Mutating a nanobody against UPF0223 protein lmo1058

The target was the bacterial UPF0223 protein lmo1058: MEYSYPLNPDWTTEEMTIVVQFLEAIERAYEKGIDTLELKEKYRAFKQVVPAKGEEKRIGIDFEKASGYSAYKVMQLVKNATTSKIKMQP

The starting nanobody, numbered sequentially along its chain, was: EVQLVESGGGLVQPGRSLTLSCAASGFTISNLFVGWYRQAPGKQRELVAAIVGRYIVYADSVKGRFTISRDNAKNSIYLQMNSLRPEDTALYYCAAYDHVIKTEYWGQGTQVTVSS

Predicted complex (target, then binder):
Amino acid sequence: MEYSYPLNPDWTTEEMTIVVQFLEAIERAYEKGIDTLELKEKYRAFKQVVPAKGEEKRIGIDFEKASGYSAYKVMQLVKNATTSKIKMQP
Amino acid sequence: EVQLVESGGGLVQPGRSLTLSCAASGFTISNLFVGWYRQAPGKQRELVAAIVGRYIVYADSVKGRFTISRDNAKNSIYLQMNSLRPEDTALYYCAAYDHVIKTEYWGQGTQVTVSS
């Protein structure tokens, strides 16, 4: 299913790609699971594009409204993770 | 070689529609950032619409009037422009971005002029 999600049109092509790759990593955490290091790397790149906490929260809330997936919950699990894989419960 | 070729521009009256097409050759667009940009005289190039993975973005000024689509079988991108306004007058460019090799691809542009 295609998501109608309003990305920031002021981002460069690379910035949009980085943000989308992070959102796709969140999807994978819910759907099939994702490597913990890969998710951390995607988040770090995302934070270079979106350093402000307020904007990060808005993106996460908007994404959850569109997808049902919570970036916040995934990143909270990552902070405490000792496993090589992150898989969110339905 | 690698090429993006736009077509479908022209002179139209306000309120009318146009469809822009962009054919890619020498590379496959199915997994890339693809988008349409425009540049009016004396202004900076601005994003009109893009497809990034399964996500679609529109500039606020065109939302609800323009629709971007991709046909992977034809290796092509389209921009349906409805309810055209004089402020939509610009040179429209097709673009693609491959983040793996950090390479941007740009077409030469197709002119859209909206005038009564």
């Amino acid at each position: 299913m295609e998501y109608s999600y309003p990305l920031n049109p002021d981002w460069t092509t690379e910035e949009m790609t980085i943000v989308v790759q992070f959102l796709e990593a969140i999807e994978r955490a819910y759907e099939k699971g994702i490597d913990t290091l890969e998710l951390k790397e995607k988040y770090r790149a995302f934070k270079q594009v979106v350093p402000a906490k307020g904007e990060e929260k808005r993106i996460g809330i908007d994404f959850e409204k569109a997808s049902g997936y919570s970036a916040y919950k995934v990143m909270q699990l990552v902070k405490n993770a000792t496993t090589s894989k992150i898989k969110m419960q339905p | 070689e690698v090429q993006l070729v736009e077509s479908g521009g022209g002179l139209v009256q306000p309120g009318r529609s146009l469809t822009l097409s962009c054919a890619a050759s020498g590379f496959t667009i199915s997994n890339l950032f693809v988008g349409w940009y425009r540049q009016a005289p004396g202004k900076q190039r601005e994003l009109v619409a893009a497809i990034v993975g399964r996500y679609i973005v529109y500039a606020d000024s065109v939302k609800g009037r323009f629709t971007i689509s991709r046909d992977n079988a034809k290796n092509s991108i389209y921009l349906q422009m409805n309810s055209l306004r004089p402020e939509d007058t610009a040179l429209y460019y097709c673009a693609a971005y491959d983040h793996v090799i950090k390479t941007e691809y740009w077409g030469q542009g197709t002119q859209v002029t909206v005038s009564s």

All structures and binding outcomes here were predicted by computation, and none was measured in an experiment.

The first mutant swapped E to H at position 104 in the binder's CDR3, where the glutamate hydrogen-bonded to target T13. Predicted binding was essentially unchanged, and the starting design remained the incumbent. Histidine made the same hydrogen bond, which suggested that this contact did not need a negative charge.

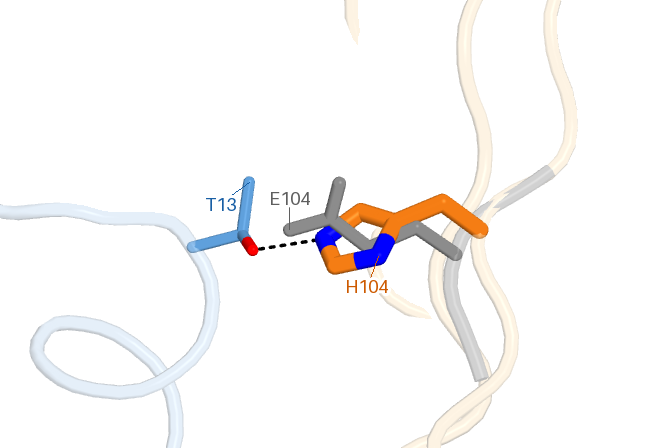
E to H at position 104 beside target T13, with the old side chain gray, the new one orange and the target blue. Each close-up shows one of several predicted models, with close polar atoms joined by dashes; the description keeps to bonds found in a majority of the models.

Next came Y to F at position 55 in CDR2. The tyrosine lay against target Y5, V20, L23 and F63 and hydrogen-bonded to E27. The swap was predicted to stabilize the complex, and this mutant became the incumbent. Phenylalanine gave up the hydrogen bond but kept the packing and added target Y3, while the backbone of binder R54 gained a hydrogen bond to target E24. This largely hydrophobic pocket probably suited a ring with no hydroxyl to accommodate.

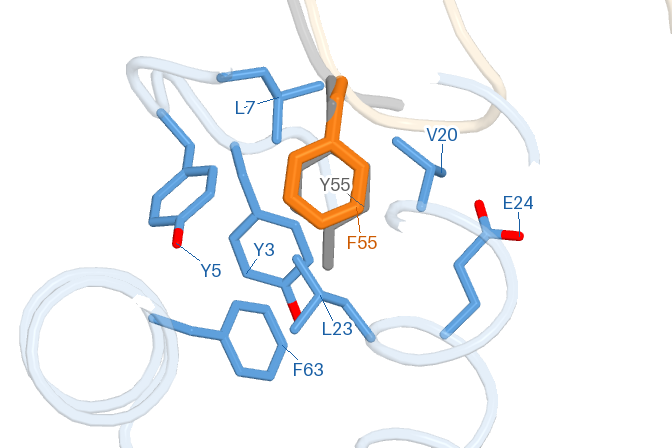
Y to F at position 55 among target Y3, Y5, V20, L23 and F63.

In CDR3, Y to L at position 97 replaced a ring that rested on the helical target residues T13, E14 and T17. This was expected to reduce affinity, so the tyrosine stayed. Leucine reached only T13, and binder E104 lost its hydrogen bond to that residue. A shorter, branched side chain seemed a poor cover for this stretch of helix.

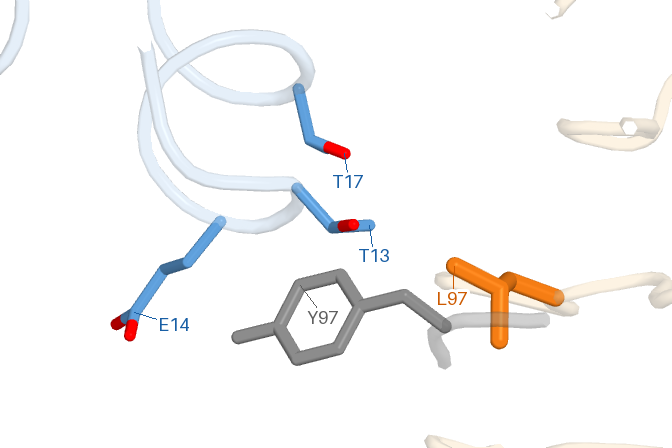
Y to L at position 97, with target T13, E14 and T17.

Another mutant changed the same tyrosine over target T13, E14 and T17, this time Y to F at position 97. Predicted affinity stayed about level, and the incumbent was kept. Phenylalanine also touched only T13, and binder K102 lost its salt bridge to target E14, though CDR2 gained contacts with target L7 and P9. The hydroxyl appeared dispensable, but the direct contacts did not explain why phenylalanine fared better than leucine.

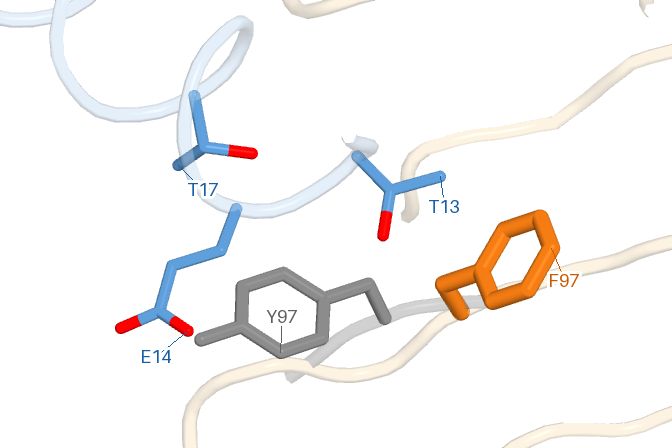
Y to F at position 97, with target T13, E14 and T17.

Y to Q at position 97 then put a flexible amide in place of the ring on that helical patch. The swap was predicted to diminish binding and was dropped. Glutamine touched and hydrogen-bonded to target T13 but left E14 and T17, and the salt bridge from binder K102 disappeared. A polar contact apparently could not substitute for a broad aromatic face.

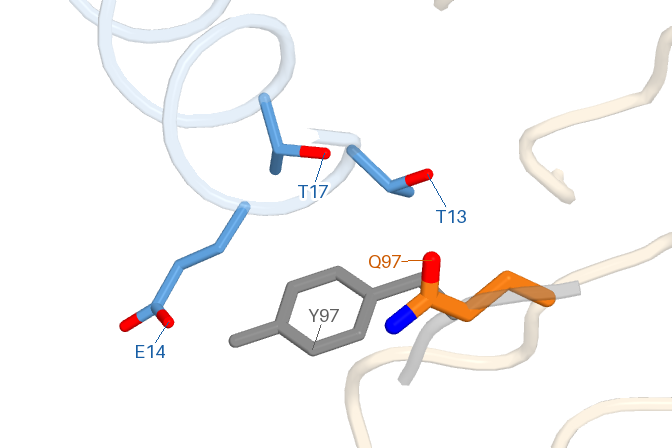
Y to Q at position 97, with target T13, E14 and T17.

A triple mutant combined F to Y at position 55, Y to A at position 97 and H to Y at position 99. Binder F55 had occupied the hydrophobic pocket, Y97 had covered its helical patch, and H99 had touched target T17. Together the swaps were predicted to destabilize the complex, and none was kept. Y55 regained target E27 but lost Y5, A97 touched only T13, and Y99 lay on E14 and T17. Restoring the hydroxyl at 55 and removing the ring at 97 were both plausible costs, though their shares could not be separated.

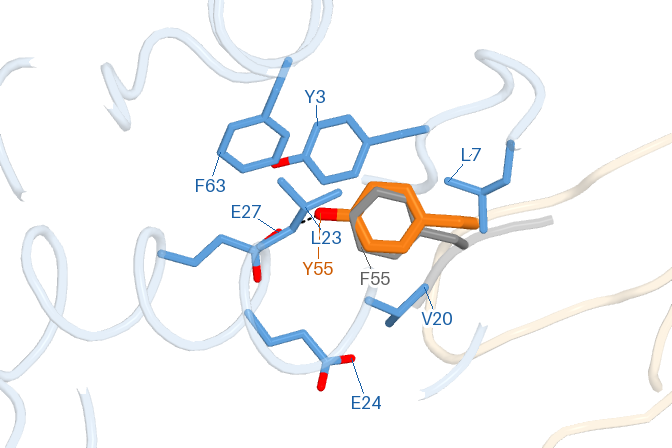
F to Y at position 55 among target Y3, V20, L23, E27 and F63.

In CDR1, L to D at position 32 changed a residue that had no consistent contact with the target. It was expected to enhance affinity and was carried forward. Aspartate settled against target T17, while binder H99 lost its contact there. A small charged group may have suited this polar edge better than leucine, although the exchange of contacts alone hardly explained the gain.

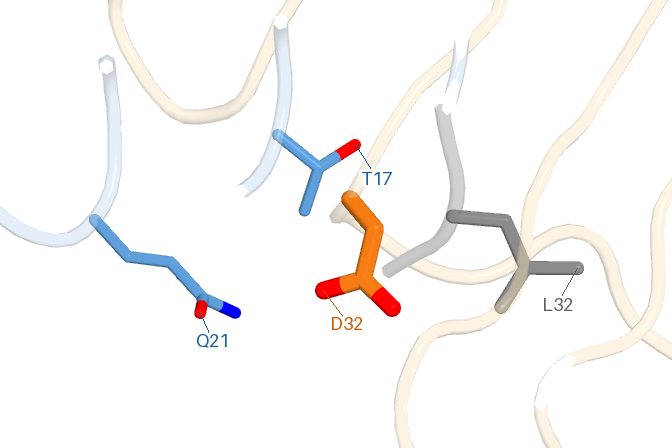
L to D at position 32 near target T17 and Q21.

Next door, F to W at position 33 enlarged a ring that sat on target T13 and M16. The mutant was predicted to diminish binding, and the incumbent stood. Tryptophan kept both partners, but binder D32 ceded target T17 to H99, and the hydrogen bonds from binder Y97 to target E14 and from binder R54 to target E24 were lost. In this setting, the extra bulk may have displaced its neighbours.

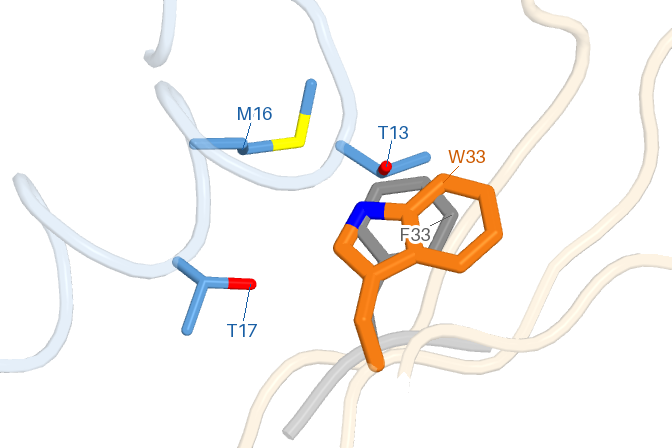
F to W at position 33, with target T13, M16 and T17.

The following mutant joined R to S at position 54, Y to I at position 97 and E to K at position 104. In CDR2, R54 had formed a salt bridge with target E27 and hydrogen bonds with M1, Y3 and E24. Binder Y97 had covered target T13, E14 and T17, and E104 had bonded to T13. The combination was predicted to destabilize the complex severely and was discarded. The nanobody could no longer be placed reliably on the target, so there were no new contacts to interpret. Losing the ring at 97 was a reasonable suspect, but no swap could be singled out.

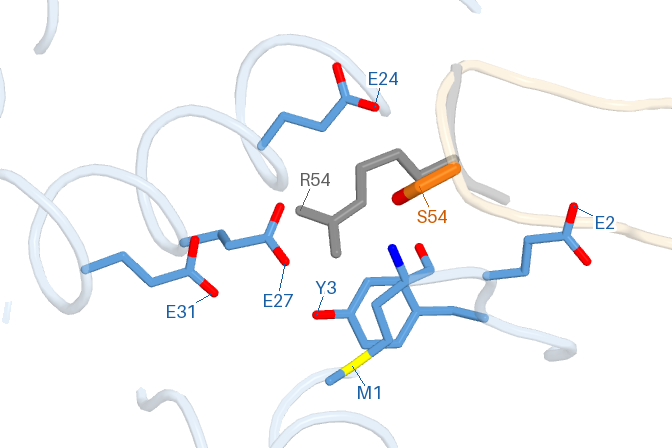
R to S at position 54, laid onto the incumbent's pose, with target M1, Y3, E24 and E27.

I to V at position 56 trimmed a CDR2 residue that touched target E2 and shared a backbone hydrogen bond with Y3. No appreciable change in affinity was expected, and isoleucine was retained. Valine lost E2 but preserved the backbone bond, so the side-chain contact probably contributed little.

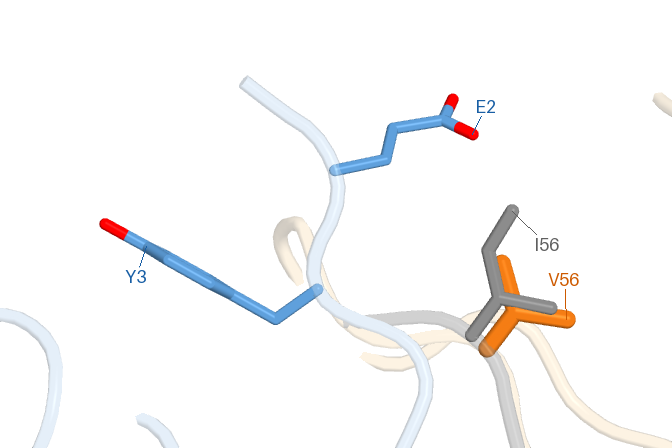
I to V at position 56 beside target E2 and Y3.

F to L at position 55 replaced the ring lodged among target Y3, Y5, V20, L23 and F63. This was expected to reduce affinity and was not adopted. Leucine kept Y3 and V20 and touched E24, but no longer reached Y5, L23 or F63, and binder H99 came away from target Q21. Hydrophobicity alone seemed insufficient without the reach of a ring.

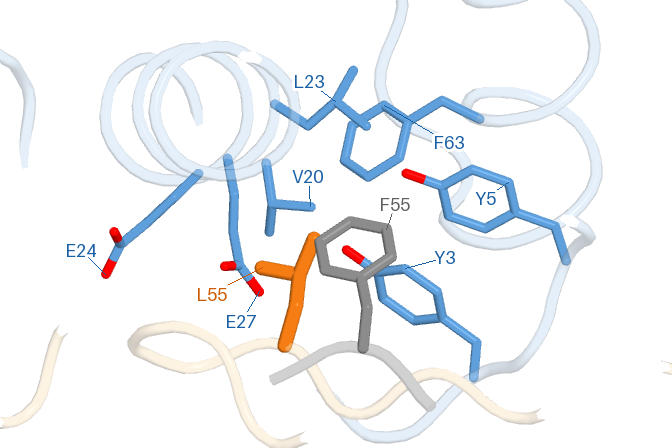
F to L at position 55 among target Y3, Y5, V20, L23, E24 and F63.

Y to H at position 97 exchanged one ring for another, where tyrosine lay on target T13, E14 and T17 and hydrogen-bonded to E14. The swap was predicted to diminish binding sharply, leaving the incumbent in place. Histidine held only T13 and E14, without the hydrogen bond, while binder D32 and H99 lost target T17 and Q21, respectively. A smaller, more polar ring probably gave this side of the interface too little support.

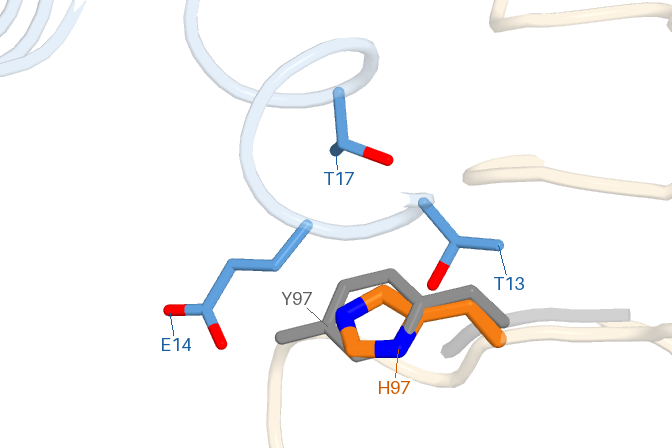
Y to H at position 97, with target T13, E14 and T17.

Another triple mutant carried D to N at position 32, V to Y at position 52 and I to R at position 56. Binder D32 had touched target T17, V52 in CDR2 had rested on M16 and V20, and I56 had met E2 and the Y3 backbone. The set was predicted to destabilize the complex and was dropped. N32 had no lasting contact, and Y52 traded target M16 for a hydrogen bond to Q21. R56 gained a salt bridge to target E2 and a backbone bond to Y5. The new polar contacts apparently did not repay the losses, though the blame could not be apportioned.

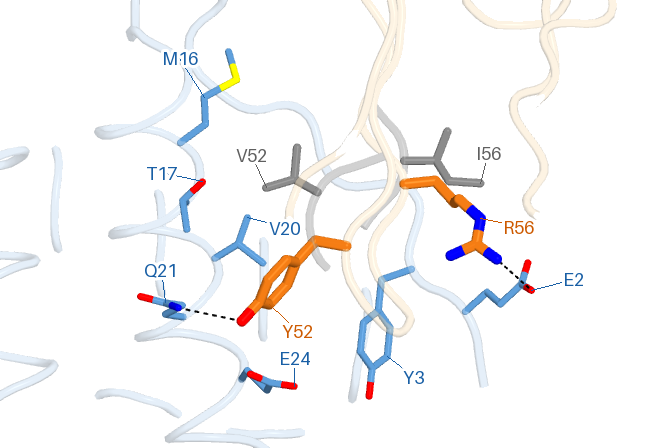
I to R at position 56 and V to Y at position 52, with target E2, Y3, M16, V20 and Q21.

F to W at position 33 then came with V to Y at position 57 and V to A at position 100. Binder F33 had sat on target T13 and M16, V57 in CDR2 had touched L7, and V100 in CDR3 had no regular partner. This mutant was predicted to boost binding and became the incumbent. W33 kept the same partners, Y57 spanned target L7 and P9, and A100 remained unengaged. Binder I56 added a backbone bond to target Y5, and H99 lay on T17 and I18, although hydrogen bonds to target E14 and Q21 were lost. Since tryptophan alone had been unfavourable, the gain presumably depended on one or both companion swaps, perhaps through wider coverage of the target loop by Y57.

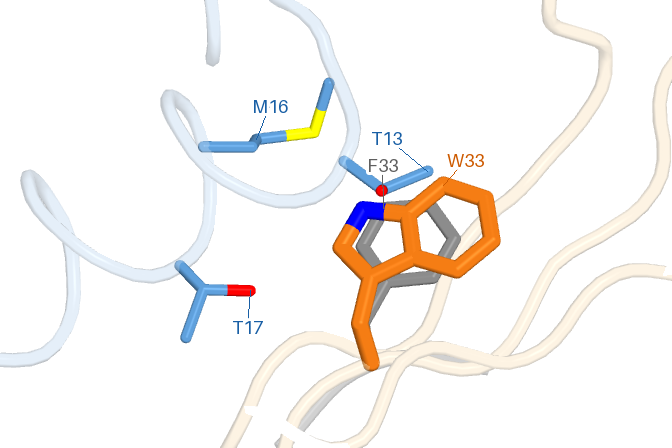
F to W at position 33 beside target T13, M16 and T17.

On this background, Y to T at position 97 replaced the ring over target T13, E14 and T17 with a short polar side chain. It was expected to reduce affinity greatly and was rejected. Threonine reached only T13, and binder H99 lost target I18. Once more, the patch seemed to need a large, mostly nonpolar ring.

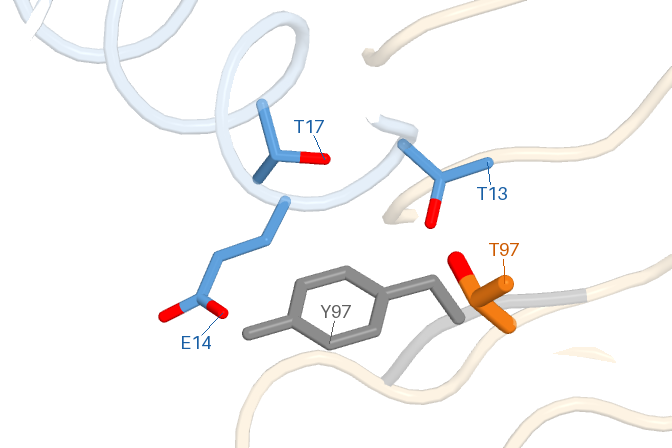
Y to T at position 97, with target T13, E14 and T17.

D to N at position 32 was then made alone, at an aspartate that now only grazed target T17 and Q21. The swap was predicted to destabilize the complex markedly, so aspartate stayed. Asparagine made no persistent contact, binder H99 lost target I18, and binder R54 lost its bond to target E24. Because the two side chains are similar in size, charge or hydrogen-bonding pattern probably mattered, but such light contacts did not explain so large an effect.

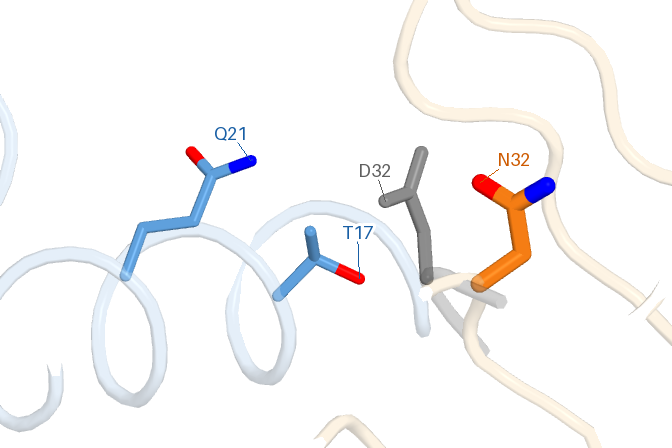
D to N at position 32 near target T17 and Q21.

R to G at position 54 removed the side chain from a residue that bonded to target M1, Y3 and E24 and formed a salt bridge with E27. The complex was predicted to be about as stable as before, and the incumbent remained. Glycine kept only the backbone bond to E24, while binder F55 lost target Y3 and I56 lost its backbone pairing. These contacts may have been worth less than they looked, or glycine's flexibility may have offset their loss.

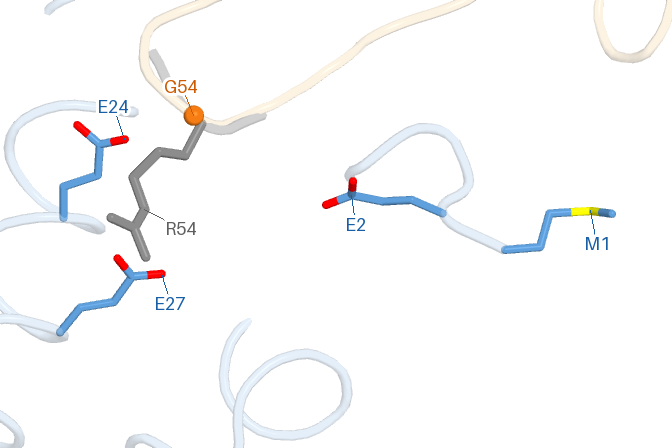
R to G at position 54, with target M1, E2, E24 and E27.

The best design overall carried D32, W33, F55, Y57 and A100, which together were expected to enhance affinity greatly over the start: EVQLVESGGGLVQPGRSLTLSCAASGFTISNDWVGWYRQAPGKQRELVAAIVGRFIYYADSVKGRFTISRDNAKNSIYLQMNSLRPEDTALYYCAAYDHAIKTEYWGQGTQVTVSS

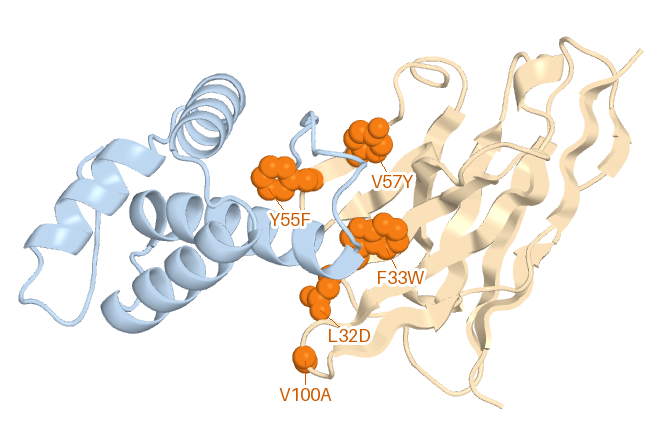
The whole final complex, with the target pale blue, the binder pale orange and the side chains changed from the start as orange spheres.

For this target, the predictions favored an interface built on aromatic rings at binder positions 55 and 97. Phenylalanine at 55 suited the pocket of target Y3, Y5, V20, L23 and F63 better than tyrosine or leucine. At 97, beside target T13, tyrosine or phenylalanine served, whereas leucine, glutamine and especially histidine and threonine were residues to avoid. Position 32 favored aspartate over both leucine and asparagine, despite its slight contact.

Around these positions, binder W33, V52 and framework L47 covered target M16, Y57 covered target L7 and P9, and H99 lay on target T17 and I18. W33, Y57 and A100 were supported only as a set, and tryptophan alone was disfavored. The binder tolerated glycine at 54, valine at 56 and histidine at 104. Overall, the predictions favored keeping the two rings and the aspartate over trading them for extra hydrogen bonds or salt bridges.